# A Nanobody at the Wall of a Winged-Helix Regulator: A Case Study in Side-Chain Choice

The target was an HTH hxlR-type domain-containing protein from Pseudomonadota; proteins of this family are typically DNA-binding transcriptional regulators. The binder was a nanobody, a single antibody domain that usually recognizes its partner through three loops. Residues of both chains are numbered sequentially along the sequences shown, not by an antibody scheme.

The target sequence: MKWSELSDNWCPVARTLSVLGDRWTLLILRDCLLGLSRFEQFAESSGMTRHILADRLKRLVEAGILVRNPYSEAPKRYDYILTEKGQELAPALMTLRDWGKKHLPVRRASTS

The starting nanobody: EVQLVESGGGLVQAGGSLRLSCVASGISLEKNINAWYRQPPGNERDWVATIYKEYTVEADSVKGRFTVSRDNAKNTLYLQMNSLEPEDTATYYCWDQRHRIWGQGTLVTVSS

Predicted complex (target, then binder):
Amino acid sequence: MKWSELSDNWCPVARTLSVLGDRWTLLILRDCLLGLSRFEQFAESSGMTRHILADRLKRLVEAGILVRNPYSEAPKRYDYILTEKGQELAPALMTLRDWGKKHLPVRRASTS
Amino acid sequence: EVQLVESGGGLVQAGGSLRLSCVASGISLEKNINAWYRQPPGNERDWVATIYKEYTVEADSVKGRFTVSRDNAKNTLYLQMNSLEPEDTATYYCWDQRHRIWGQGTLVTVSS
């Protein structure tokens, strides 16, 4: 089953995954909650390639989760902010953070 | 005019408490993501706490000591800071995600 086919699934969790079911997408949204809004900030925070980042930002804009605004014309640059729809995801991301902190603590190297 | 104005900073001894206020004008804080950040002298701006509706999350370094809240009737964001440590010395900024605006900052100095 392709990700795009999840958008027609009877299950709302499956439909949500058609938009959010990617680690890079969730990391971008985390960064938005931390006040980051610019392409370079997202790239530095996650270390994802610029190609992947551009693709994921485009998808989030198309889904109405982010809005893209120009703030420079030479070179043309955009910032990205959460829409009202996007802000509604904040509790879910906060829950993921708490779950990860509790169950996936930073590990010490044991063997190599 | 749209602005955020922080107040309540000052000099306080270690172990002390302060409550910071951020009054918004020209915009409503209700139903938006709002946050507190701080910039220690000579360092980058760090996230402190975020509020969205009734959901709050604080950075690990301040969890249990700082509490973010919002009074929608007064259009005011608060940061209650308890058990202050010298490491909490910084300029504290409030932020509104939807309108992408920062306040001017309020200085907190914690002496030992």

The structures and the binding outcomes here were all computed; no laboratory measurement of affinity supports them, so they should be read as predictions. The modelling could not place the starting design on the target with any confidence, so its contacts were unknown. Each step below made one or more swaps in the template, meaning the best design so far, and a variant became the new template only if it was predicted to bind better.

## The First and Second Loops

The first step combined I33P, in the binder's first loop, with T50V, at the start of its second. What I33 and T50 touched could not be said, for want of a reliable pose. With I33P + T50V, the binder's hold on the target was predicted to loosen, and the template stayed as it was. The variant had no dependable pose either. Proline stiffens a backbone and valine lacks threonine's hydroxyl, so either swap may have hurt; the pair cannot be separated.

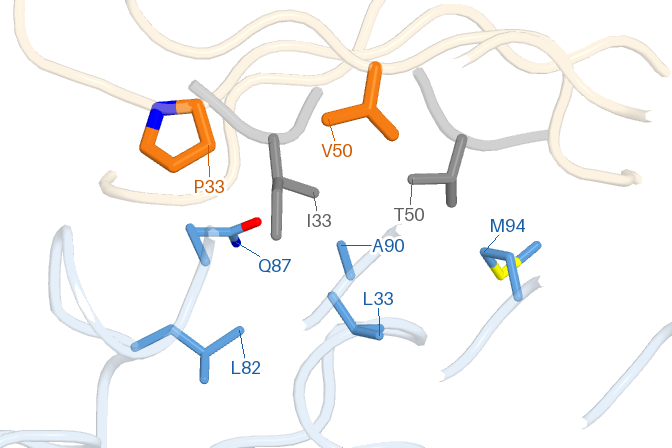
I33P and T50V in the binder, near the target's L33, L82, Q87, A90 and M94, with the old side chains gray, the new ones orange and the target's residues blue. In every panel, a dashed line is a polar contact in that particular model; only those that persist from model to model count as bonds in the text.

The next step spread across all three loops: I33T in the first, Y55K in the second and R100G in the third. Again the old contacts were unknown. With I33T + Y55K + R100G installed, the nanobody was expected to prove an inferior binder, and it was set aside. No trustworthy pose emerged. The swaps put a polar group in place of a greasy one, a charge in place of an aromatic ring, and nothing in place of a long charged chain; which of these mattered remains open.

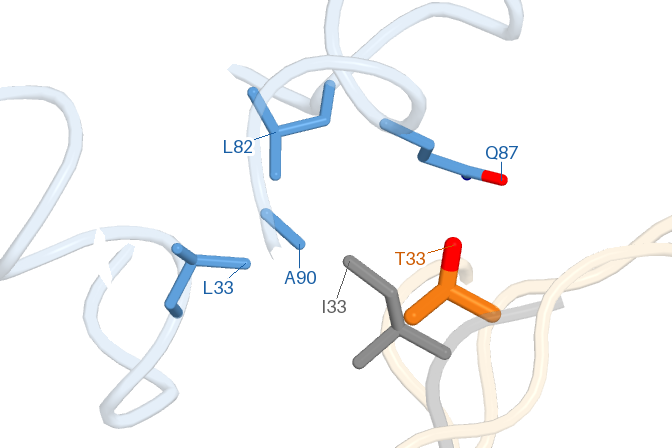
I33T in the binder's first loop, near the target's L33, L82, Q87 and A90.

A single swap followed, Y52N, in the middle of the second loop. Y52 is a large aromatic residue, though its partners in the template were still undefined. Carrying Y52N, the binder was predicted to form a weaker interaction with the target than the template did, and the tyrosine was kept. Asparagine gave no confident placement. A likely reason is the loss of the ring's broad surface, which a small amide cannot replace.

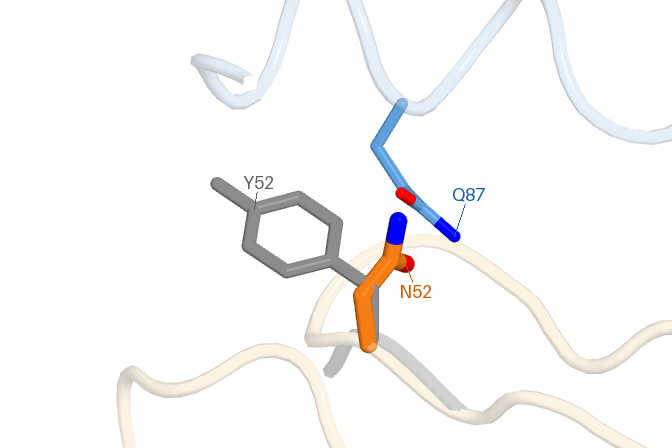
Y52N in the binder's second loop, near the target's Q87, with the old binder laid onto the new pose.

## The Tip of the Third Loop

R100N changed a residue near the end of the third loop, replacing a long, positively charged side chain with a short, neutral one. The contacts of R100 were not known. The predicted binding outcome for R100N, set against the template, was a gain, and the variant became the new template. It now had a pose that could be read: N100 hydrogen-bonded to the target's D79 and packed against its I81, both on a strand. Asparagine may suit this spot by being polar enough for D79 yet compact enough to sit beside I81.

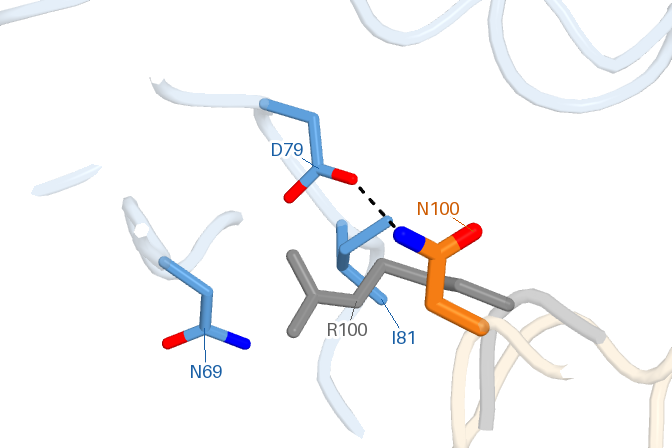
R100N in the binder's third loop, near the target's N69, D79 and I81.

Q97W moved a few residues back along the same loop. In the template, the side chain of Q97 hydrogen-bonded to the backbone of the target's L82 and to Q87, and it also packed on L82. With Q97W, the binder's hold was predicted to loosen greatly, so Q97 remained. The confident pose disappeared. Tryptophan is much bulkier and has no amide, so it probably could not fill the same space or meet the same polar partners.

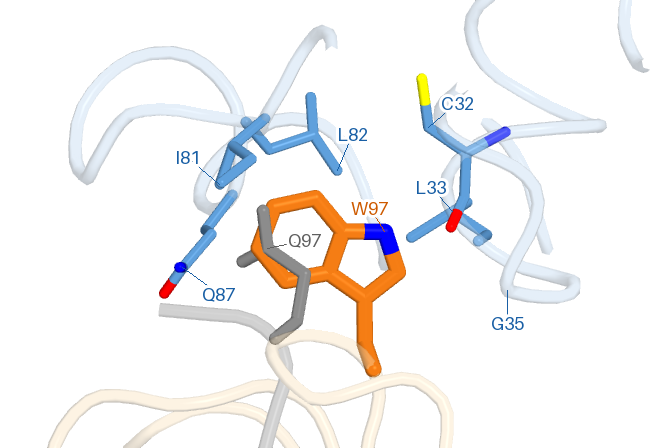
Q97W in the binder's third loop, near the target's C32, L33, G35, I81, L82 and Q87.

## The Far Edge of the Second Loop

V57M lengthened a nonpolar side chain late in the second loop. V57 had packed on the target's R97, a helix residue. With V57M installed, the nanobody was predicted to prove a superior binder, and methionine was carried forward. M57 packed on both M94 and R97 of the target, while the backbone of the neighboring E58 gained a hydrogen bond to R97. The longer chain's reach to M94 is the plausible source of the improvement.

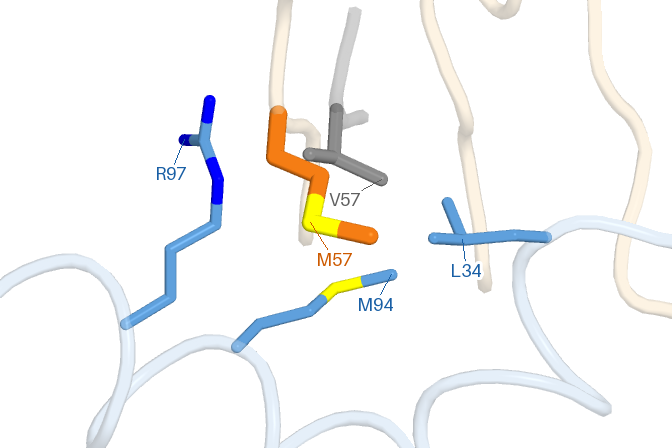
V57M in the binder's second loop, near the target's L34, M94 and R97.

Next came E58D + Q97N, each shortening a side chain by one carbon while keeping its chemical character. E58 touched the target through its backbone, with the hydrogen bond to R97; Q97 packed on L82 and hydrogen-bonded to Q87. Carrying E58D + Q97N, the binder was predicted to interact more strongly with the target than the template did, and both swaps were kept. D58 preserved the backbone bond. N97 hydrogen-bonded to the backbone of L82 and to Q87, and packed on Q87, while the backbone of the binder's I33 gained a hydrogen bond to Q87. The shorter amide may have fitted better, but the swaps came together and neither can claim the result.

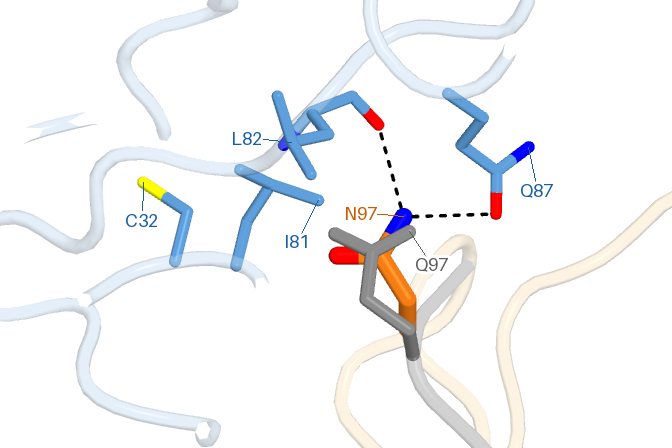
Q97N in the binder's third loop, near the target's C32, I81, L82 and Q87.

Y55H traded one aromatic ring for a smaller one. Y55 had packed on the target's P91 and M94. The predicted outcome for Y55H, compared with the template, was a wash, and tyrosine stayed. H55 packed on the same two residues, and the binder's R98 newly packed on the target's E84. Histidine's ring was apparently flat and broad enough to keep this nonpolar contact.

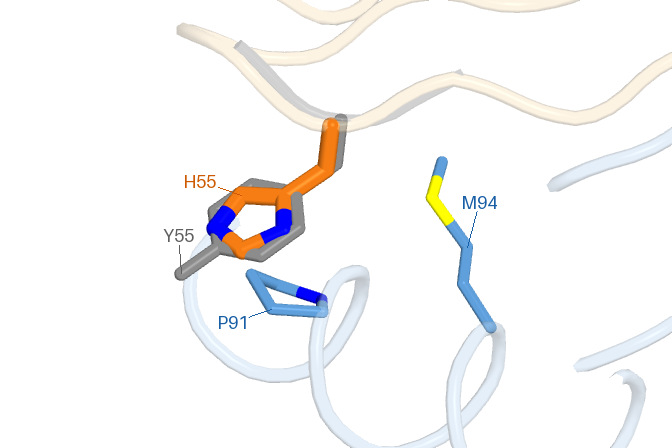
Y55H in the binder's second loop, near the target's P91 and M94.

T56A removed a hydroxyl next door. T56 had only a marginal contact with the target's M94. With T56A, the predicted hold was essentially unchanged, and the template was retained. A56 met M94 just as lightly, which fits a position with little to lose.

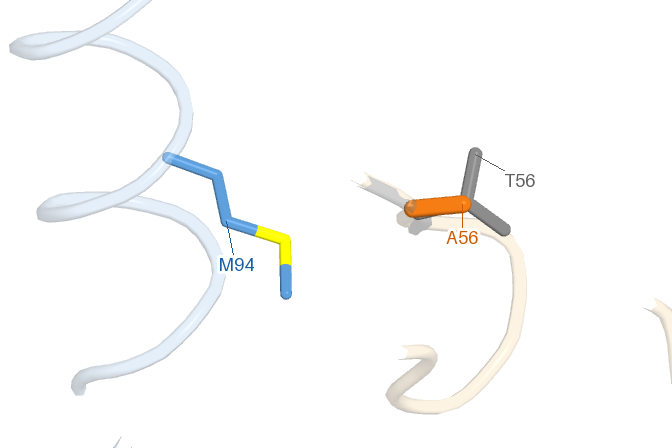
T56A in the binder's second loop, near the target's M94.

## Where the Loops Meet the Helix

N32S + Y52L + Y55F altered the first loop once and the second twice. N32 grazed the target's Q87. Y52 lay across Q87, E88, A90 and P91, and Y55 packed on P91 and M94. With all three swaps installed, the nanobody was predicted to prove inferior by a wide margin, and none was kept. The pose was no longer dependable. Y52L, which removed an aromatic ring from a broad contact, is a reasonable suspect, but the step does not isolate it.

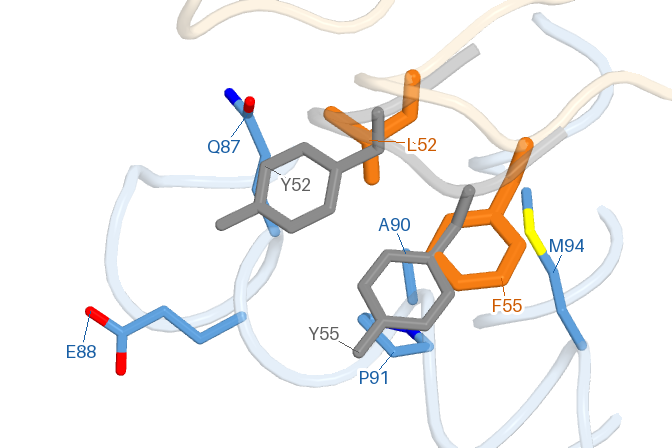
Y52L and Y55F in the binder's second loop, near the target's Q87, E88, A90, P91 and M94.

N97L tested a nonpolar side chain of similar size in the third loop. N97 held the backbone of L82 and the side chain of Q87 by hydrogen bonds, and packed on Q87. Carrying N97L, the binder was predicted to form a weaker interaction than the template's, and asparagine stayed. L97 packed on the target's L33, L82 and Q87, but both of N97's hydrogen bonds were gone. Elsewhere, the binder's Y37 lost its bond to the backbone of G35, N100 its bond to D79, and M57 its packing on L33. Leucine's inability to hydrogen-bond through its side chain probably cost more than its added packing returned.

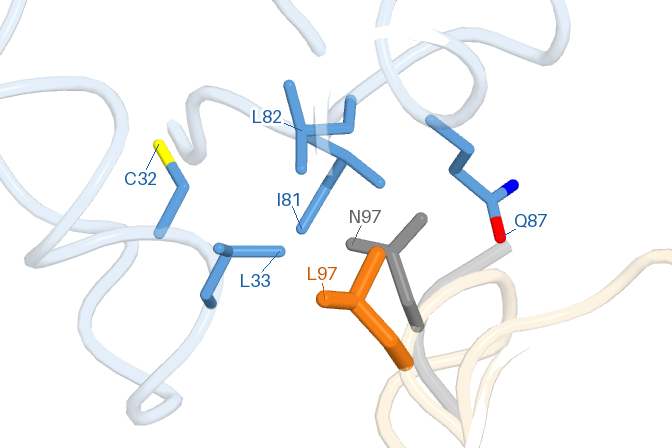
N97L in the binder's third loop, near the target's C32, L33, I81, L82 and Q87.

I33V + A59S + H99G touched the first loop, the end of the second and the third. I33 packed on the target's L33, Q87 and A90, and its backbone bonded to Q87. A59 just reached R97, and H99 had no steady contact. The predicted outcome for the trio, against the template, was a gain, and all three swaps entered the new template. V33 kept its backbone bond and its packing on L33 and Q87 but lost A90; S59 and G99 behaved much like their predecessors. The binder's R98 gained a bond to the backbone of L82, while Y37 lost one to the backbone of G35. These mixed changes do not clearly explain the gain, nor show which swap produced it.

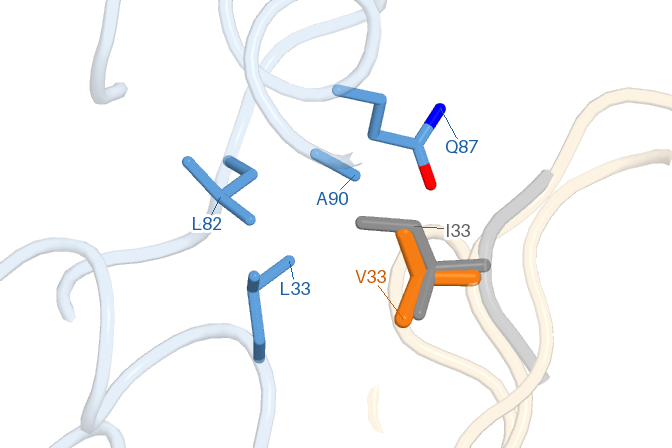
I33V in the binder's first loop, near the target's L33, L82, Q87 and A90.

## Beside the Main Contacts

N34Q lengthened an amide in the first loop that had no steady contact with the target. With N34Q, the predicted hold was about the same, and N34 stayed. Q34 made no steady contact either. Around it, N32 and N97 of the binder gained contacts with Q87, while K31 lost its backbone bond to Q87 and R98 lost its bond to the backbone of L82 and its packing on T83. These exchanges seem to have roughly balanced.

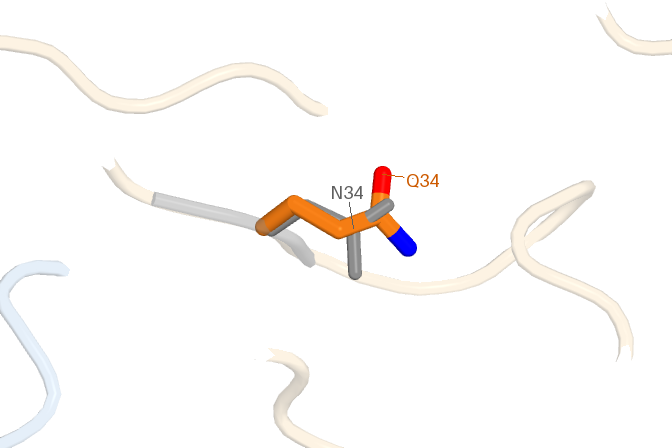
N34Q in the binder's first loop, with no target residue close enough to be drawn.

R98A cut a long charged side chain back to a methyl group. R98 had bonded to the backbone of L82 and packed on the target's T83 and Q87. With R98A installed, the nanobody was predicted to prove an equivalent binder, and the template kept its arginine. A98 had no steady contact; N32 gained a hydrogen bond to Q87 and N97 packed on it, while K31 again lost its backbone bond there. The new contacts at Q87 may have compensated for the missing arginine.

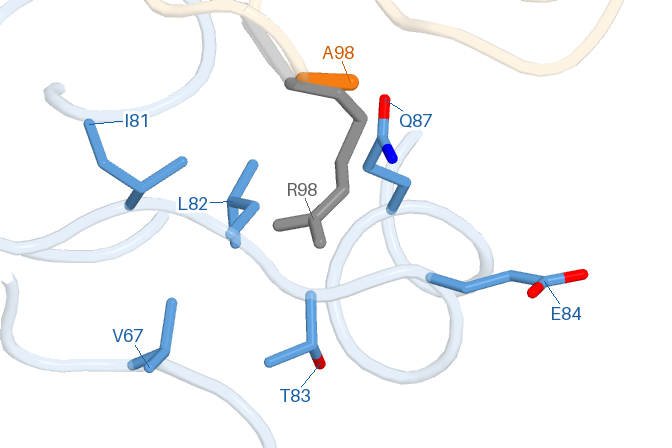
R98A in the binder's third loop, near the target's V67, I81, L82, T83, E84 and Q87.

## The Second and Third Loops Revisited

M57D placed a negative charge where methionine had packed on the target's L33, M94 and R97. Carrying M57D, the binder was predicted to interact less strongly than the template, and M57 remained. D57 formed a salt bridge with R97 and still packed on R97 and M94, but it lost L33 and lay close to the target's D98, a like charge. The binder's T50 also lost its bond to the backbone of L33. The new salt bridge probably did not repay the lost nonpolar contact and the nearby repulsion.

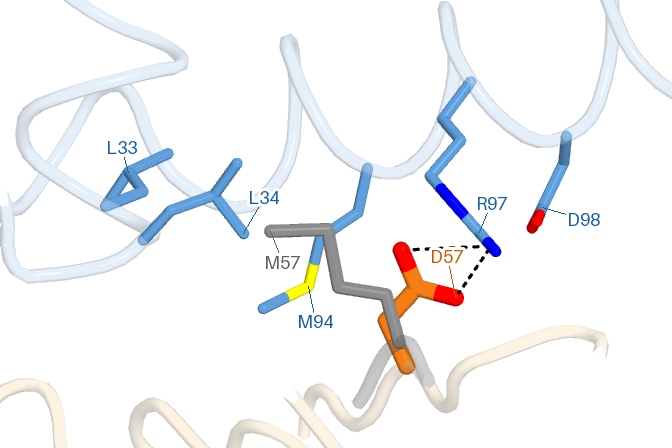
M57D in the binder's second loop, near the target's L33, L34, M94, R97 and D98.

Y52S + D58W + N100Y changed three contact positions. Y52 covered Q87, E88, A90 and P91; D58 bonded to R97 through its backbone; N100 bonded to D79 and packed on I81. The predicted outcome, measured against the template, was a large loss, and all three swaps were dropped. No reliable pose remained. Losing one ring and adding two bulky ones may have upset the fit, though the blame cannot be divided.

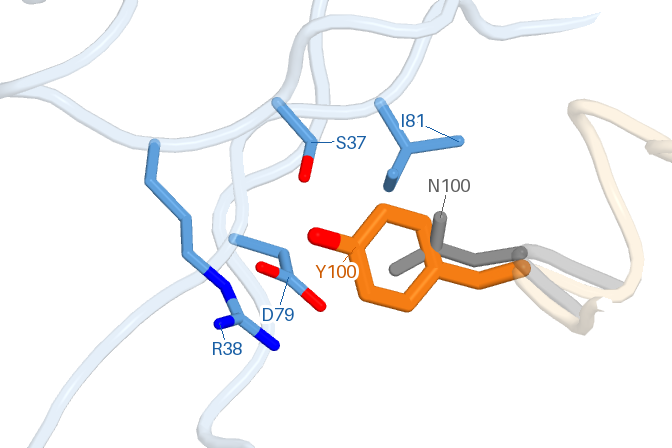
N100Y in the binder's third loop, near the target's S37, R38, D79 and I81, with the variant laid onto the earlier design's pose.

Y55S + N97E + R98L came next. Y55 packed on P91; N97 bonded to the backbone of L82 and to Q87, and packed on L82; R98 bonded to the backbone of L82 and packed on T83 and Q87. With these swaps, the binder's hold was predicted to loosen greatly, and the template stood. S55 packed on M94 instead of P91. E97 kept its bond to the backbone of L82 and packed on I81, L82 and Q87, but lost the hydrogen bond to Q87. L98 only grazed E84 and Q87. Y37 and M57 shifted their contacts, and K31 lost its backbone bond to Q87. The loss of polar contacts is a plausible cause, but no single swap can be blamed.

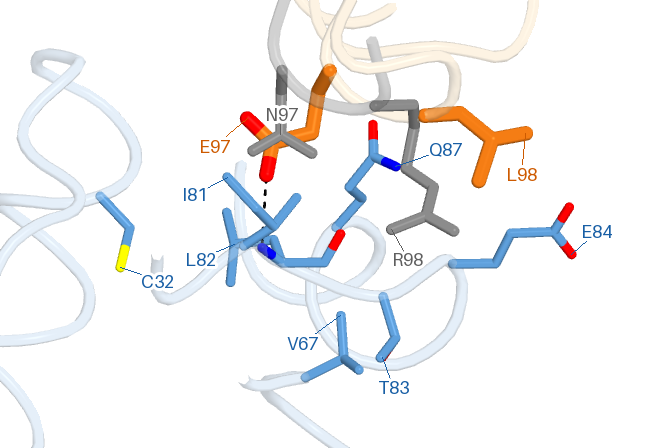
N97E and R98L in the binder's third loop, near the target's C32, V67, I81, L82, T83, E84 and Q87.

## The Finished Design

The overall best was therefore the template carrying R100N, V57M, E58D, Q97N, I33V, A59S and H99G. It was predicted to bind far better than the starting nanobody, with a confidently modelled interface.

The final nanobody: EVQLVESGGGLVQAGGSLRLSCVASGISLEKNVNAWYRQPPGNERDWVATIYKEYTMDSDSVKGRFTVSRDNAKNTLYLQMNSLEPEDTATYYCWDNRGNIWGQGTLVTVSS

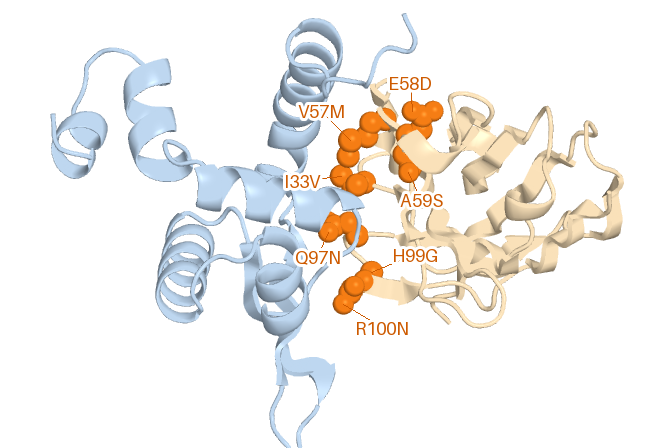
The whole final complex, with the target pale blue, the binder pale orange and the side chains that differ from the start shown as orange spheres.

## What This Target Wants from a Binder

The predictions favored a binder that joined nonpolar packing on the target's helix to precise hydrogen bonds along its edge. At position 52, they favored tyrosine, which spanned Q87, E88, A90 and P91; asparagine alone was worse, and leucine and serine failed in company. Position 55 tolerated histidine in place of tyrosine, while phenylalanine and serine were never tested alone. Position 57 favored a long nonpolar chain against L33, M94 and R97, not a negative charge near D98.

In the third loop, position 97 favored a compact, neutral amide for L82 and Q87. Tryptophan and leucine were poor there, and glutamate was part of a failed group. At 100, asparagine suited D79 and I81; glycine and tyrosine appeared only in losing combinations. Arginine at 98 made contacts but looked dispensable, since alanine did as well.

Position 33 accepted valine within a winning group, with its backbone bonded to Q87; proline and threonine there belonged to losing ones. At 58, aspartate likewise bonded through its backbone, to R97, and tryptophan was part of a failed set. The broad lesson, still a prediction, is to keep the aromatic and nonpolar surface over the helix, keep small amides at the strand edge, and avoid bulk or charge that costs either one.